Target, an archaeal lipoate–protein ligase: MGPRIRRAERKVPGGKLVQMTVDHDGAIRLTGDFFLHPEDELADLESFLSSLPRAGRDETVTLVREYVQSSGVTMIGLRPEDLADLLAEVRP

Starting design, a 72-residue minibinder: SVHLSKAQMQAIFARVIELIKEEGLSEEEAFEELVRLIEEEAGVPPTEEEKEDYRIDHDEMWENVQAQLARQ

The site centres on target strands carrying Phe35 and His37, and Thr74, Met75 and Ile76. The binder's first helix lies over Phe35 and His37, while its third follows the Thr74 strand, and both reach Ile76. All structures and outcomes here are model predictions rather than measurements. Each round modifies the baseline, the best design so far, and only an improvement is carried forward.

## Round 1

Introducing F13V, D57L and E60D is predicted to leave binding about the same. Binder Val13 only grazes target Ile76, where phenylalanine reached both Ile76 and Phe35. Binder Leu57 gives up a salt bridge to target Lys16 but meets Phe35, perhaps compensating. The shorter acid at binder position 60 keeps its contacts.

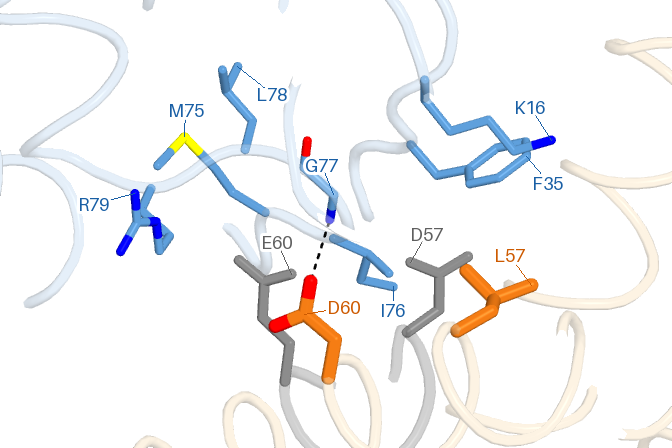
E60D and D57L near target Lys16, Phe35 and Ile76, with old side chains gray, new ones orange and target residues blue. In every panel, a dashed line is a polar contact in that particular model; a bond that most other predictions lack is treated as absent in the text.

## Round 2

The Q10E, I17V, D57Y variant's affinity is estimated to be far below the baseline's. No reliable bound structure emerges. Binder Gln10 originally sits against target Glu39, so an acid there may be repelled, but the smaller Val17 or bulky Tyr57 in the binder could also contribute.

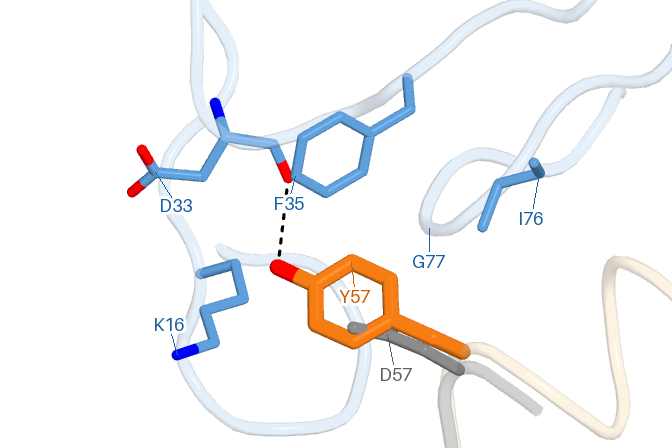
D57Y with target Lys16, Phe35 and Ile76.

## Round 3

Under I17L, E60R and M61K, interaction is predicted to be strongly disfavoured, and the binder cannot be placed with confidence. Binder Glu60 and Met61 both lay against target Ile76, a hydrophobic surface that may suit two positive charges poorly. Reshaping binder Ile17, beside target His37 and Thr74, could matter too.

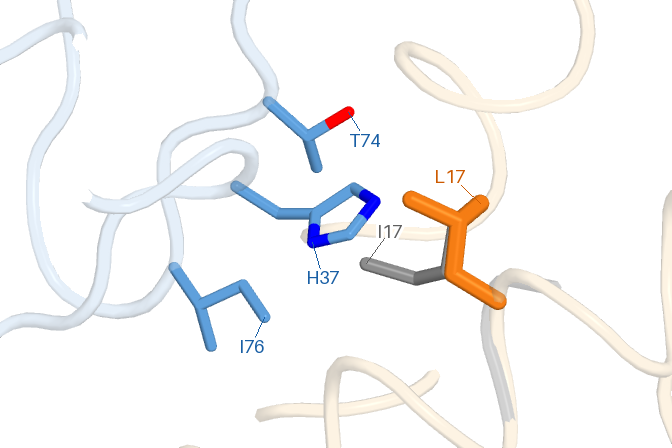
I17L, laid onto the earlier design's pose, with target His37, Thr74 and Ile76.

## Round 4

Introducing F13Y, A42S and N64Q is predicted to raise binding, and this becomes the baseline. One carbon longer than asparagine, binder Gln64 keeps the hydrogen bond to the target's Met75 backbone and adds packing against Val68, Thr74 and Met75. Binder Tyr13 retains the old ring's partners, and Ser42 makes no lasting contact.

Nearby, binder Glu60 trades its bond to target Gly77 for contact with Arg79, and binder Gln68 loses bonds to target Gly72 and Thr74. Gln64's reach is a plausible cause of the gain, though no variant isolates it.

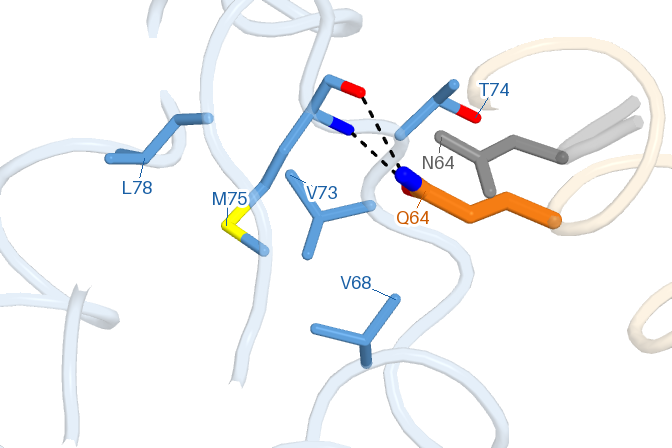
N64Q with target Val68, Thr74 and Met75.

## Round 5

The K6Y, M9G, E60A variant's affinity is estimated to be close to the baseline's. Binder Tyr6 keeps the hydrogen bond to the target's Phe34 backbone, loses the one to Gly32 and adds contact with Asp33. Binder Gly9 hardly reaches target Phe35, and binder Ala60 leaves target Arg79. The added ring may offset these losses.

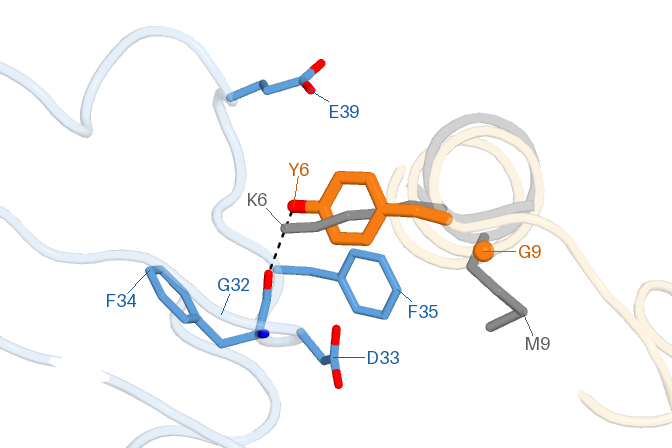
K6Y and M9G with target Gly32, Asp33, Phe34 and Phe35.

## Round 6

Under Q68L, interaction is predicted to be essentially unaffected. Binder Leu68 still rests on target Gly72 but gives up Gln69 and the hydrogen bond to Val73's backbone. Meanwhile binder Glu18 gains a bond to target His37, so the loss may be either cheap or compensated.

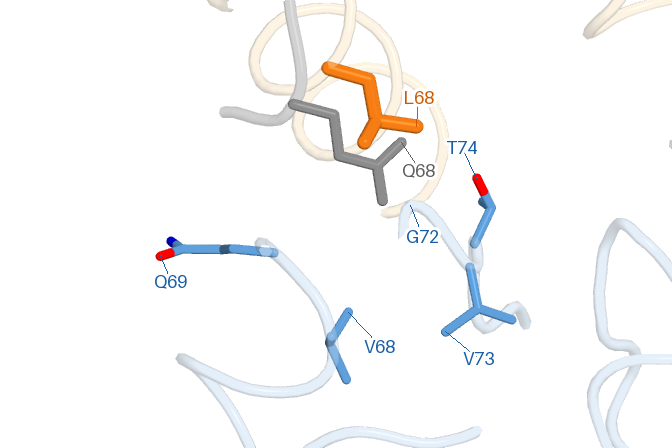
Q68L with target Gln69, Gly72 and Val73.

## Round 7

Introducing V65H is predicted to lower binding. Binder Val65 only brushed target Thr74, and histidine finds no stable partner. Binder Gln64 also loses target Val68, but that happens harmlessly in round 6, so the contacts leave this decline largely unexplained.

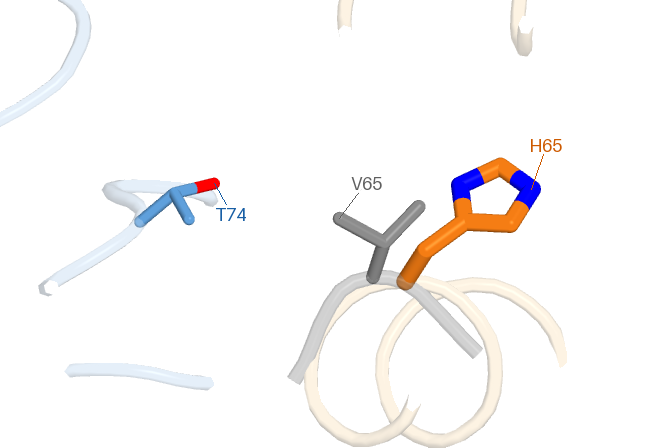
V65H with target Thr74.

## Round 8

The Q10F, Q64T, Q68W variant's affinity is estimated to be far below the baseline's, and no dependable complex is modelled. All three binder glutamines made hydrogen bonds to target backbone, at Leu36, Met75 and Val73 respectively. Large rings and a short, branched threonine probably cannot reproduce that arrangement, though their individual costs are unknown.

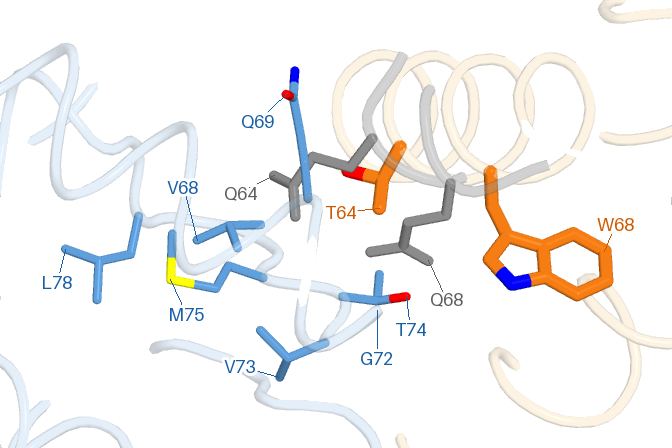
Q64T and Q68W with target Val73, Thr74 and Met75.

## Round 9

Under K6R, Q10E and A14V, interaction is predicted to be disfavoured. Binder Glu10 loses the bond to the target's Leu36 backbone and puts a negative charge beside Glu39, making it a likely contributor. Binder Arg6 keeps its bond to target Phe34 but loses Gly32, while binder Val14 presses more closely on target His37.

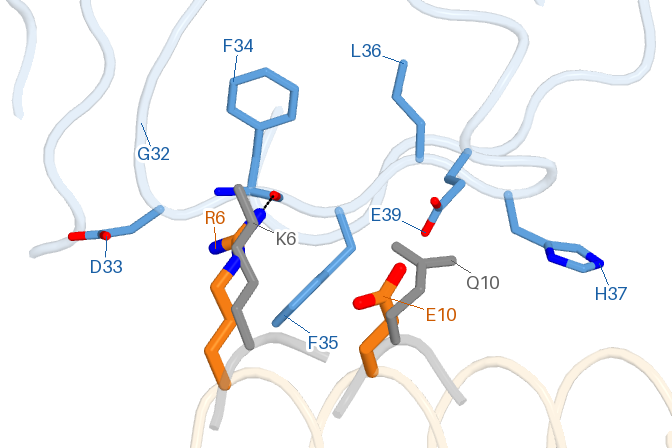
K6R and Q10E with target Gly32, Phe34, Leu36 and Glu39.

## Round 10

Introducing Y13F, Y54F and Q68P is predicted to lower binding sharply. Binder Phe13 keeps the same partners, and position 54 stays off the interface. Binder Pro68 loses target Gln69, Gly72 and Val73, and neighbouring contacts disappear too. Since leucine is tolerated here, proline's tendency to distort helices is a reasonable suspect.

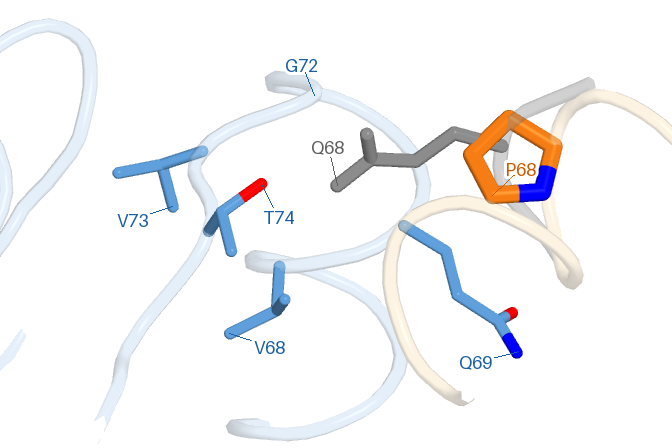
Q68P with target Gln69, Gly72 and Val73.

## Round 11

The Q64L variant's affinity is estimated to be close to the baseline's. Binder Leu64 still lies against target Thr74 and Met75, though it loses Val68 and the backbone hydrogen bond. Binder Gln68 regains its bonds to target Gly72 and Thr74. Filling the space at position 64 may therefore matter more than polarity.

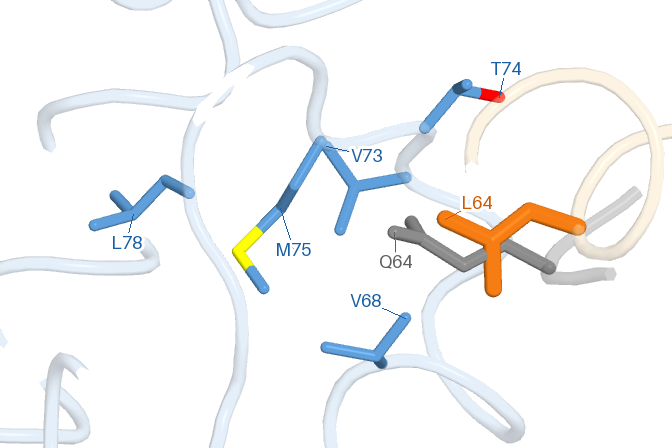
Q64L with target Val68, Thr74 and Met75.

## Round 12

Under Q10M, interaction is predicted to be disfavoured. Like glutamine, binder Met10 lies against target Phe35 and Glu39, but the hydrogen bond to Leu36's backbone is gone. With no other contact changing, this single replacement suggests that the amide itself matters, consistent with round 9.

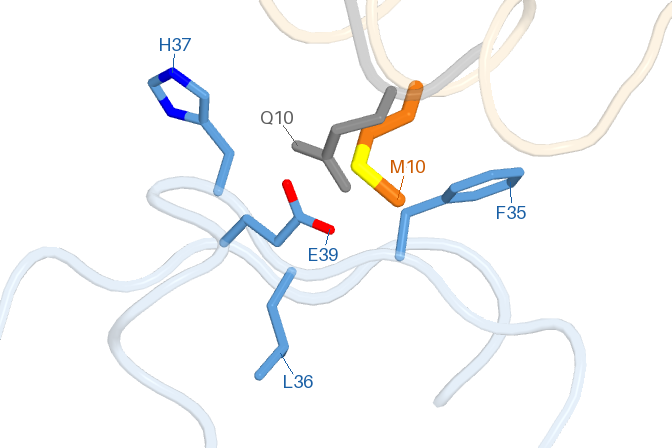
Q10M with target Phe35, Leu36 and Glu39.

## Round 13

Introducing A14L is predicted to lower binding. Despite its size, binder Leu14 only skims target His37, as alanine did. Binder Ile17 and Met61 both lose target Thr74, hinting that the extra bulk shifts the helices without adding useful packing.

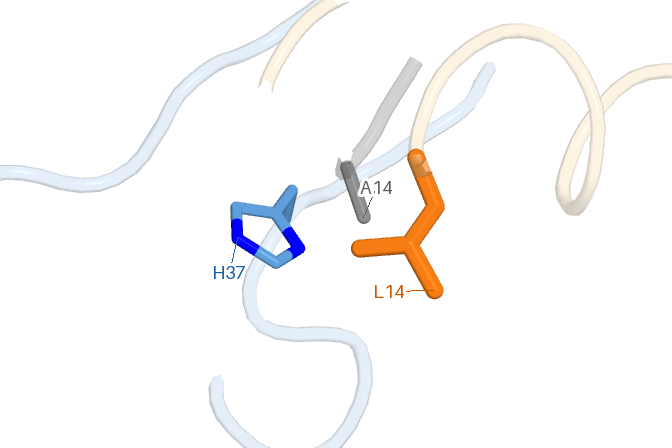
A14L with target His37.

## Round 14

The M9F variant's affinity is estimated to be close to the baseline's. Binder Phe9 lies against target Phe35 just as methionine did. Together with the glycine tolerated in round 5, this suggests an undemanding position.

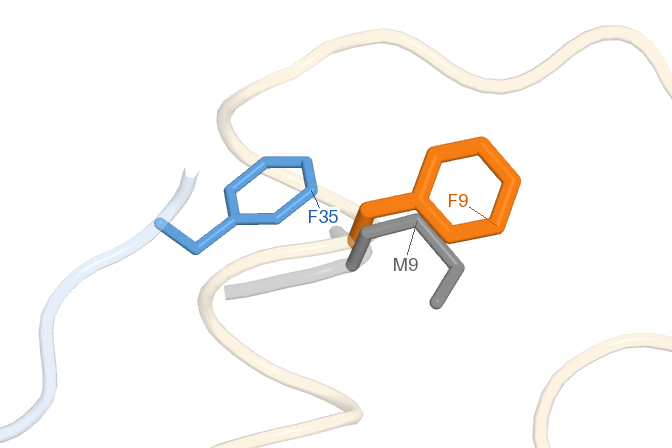
M9F with target Phe35.

## Round 15

Under Y13R, E60L and Q68L, interaction is predicted to be strongly disfavoured. Binder Arg13 still contacts target Phe35 and Ile76, while binder Leu60 scarcely reaches target Arg79. Binder Leu68 behaves as in round 6, where it was tolerated alone. A charge on that hydrophobic patch may be the main cost, although Leu60 cannot be excluded.

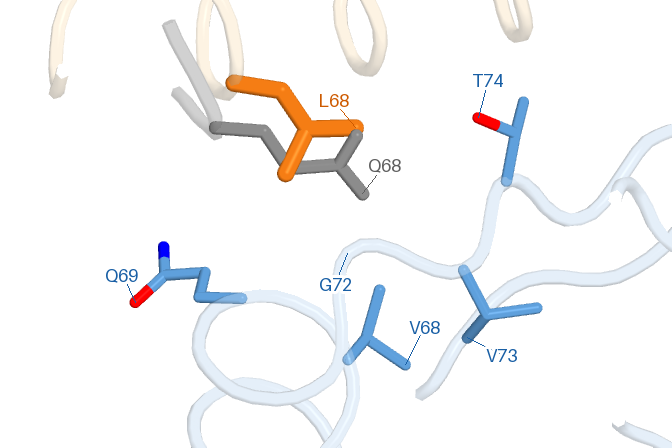
Q68L with target Gln69, Gly72 and Val73.

## Round 16

Introducing V65E is predicted to leave binding intact. Binder Glu65 turns valine's glancing contact with target Thr74 into a hydrogen bond. An exposed polar bond competes with water, which may be why it brings no clear gain.

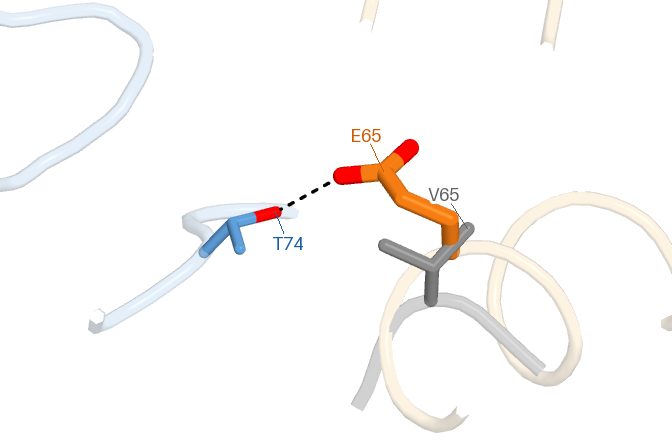
V65E with target Thr74.

## Round 17

The E60W variant's affinity is estimated to be higher than the baseline's, so it becomes the new baseline. Glutamate contacted only target Arg79. Binder Trp60 spreads across target Arg65, Arg79 and Pro80 and hydrogen-bonds to the backbone of Met75 and Leu78.

Binder Glu63 also gains a salt bridge to target Arg65, and binder Gln68 recovers its bonds to target Gly72 and Thr74. Broad aromatic rings pair well with arginine and proline, which may explain why tryptophan helps where variants with smaller or charged residues did not.

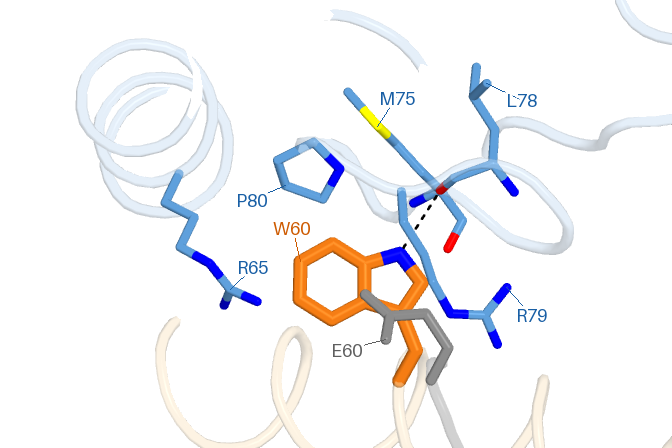
E60W with target Arg65, Met75, Leu78, Arg79 and Pro80.

## Round 18

Under I17R, Q64N and Q68M, interaction is predicted to be strongly disfavoured, with no credible bound arrangement. These replacements put a charge where binder Ile17 met target His37 and Thr74, shorten binder Gln64, and remove binder Gln68's hydrogen-bonding amide. Asn64 was present at the start and position 68 accepts leucine, so suspicion falls mainly on Arg17.

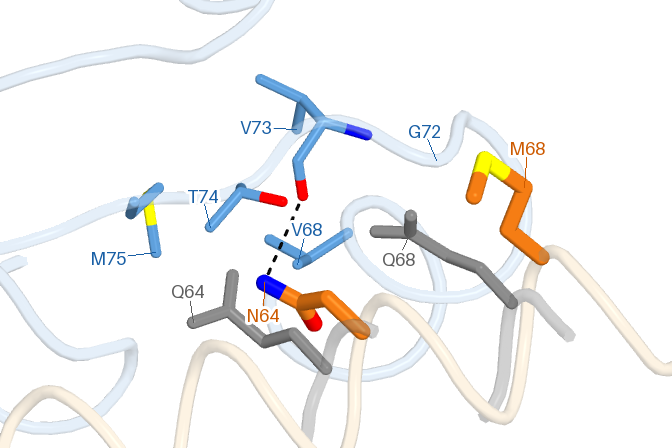
Q64N and Q68M with target Gly72, Val73, Thr74 and Met75.

## The resulting design

The best design carries F13Y, A42S, E60W and N64Q: SVHLSKAQMQAIYARVIELIKEEGLSEEEAFEELVRLIEEESGVPPTEEEKEDYRIDHDWMWEQVQAQLARQ

It is predicted to bind far better than the starting design, with a confidently modelled interface.

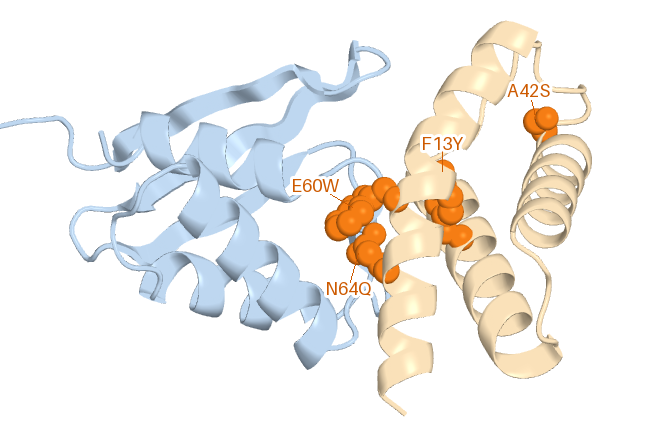
The final complex, with the target pale blue, the binder pale orange and side chains differing from the start as orange spheres.

The predictions favour a binder that covers the target's hydrophobic Phe35 and Ile76 while hydrogen-bonding to the neighbouring backbone. The clearest preferences are binder Gln10, whose amide reaches target Leu36, and binder Trp60, against target Arg65, Arg79 and Pro80. Binder position 64 suits glutamine or leucine over target Thr74 and Met75. The binder's core contacts are best kept uncharged, with an aromatic ring at 13, isoleucine at 17 and methionine at 61, though these were only changed in combination. Binder positions 6, 9 and 68 allow some variety.

In the binder, the predictions argue against losing the amide at 10, leucine at 14 and histidine at 65. More tentatively, they discourage positive charge at 13, 17 or 61 and proline at 68.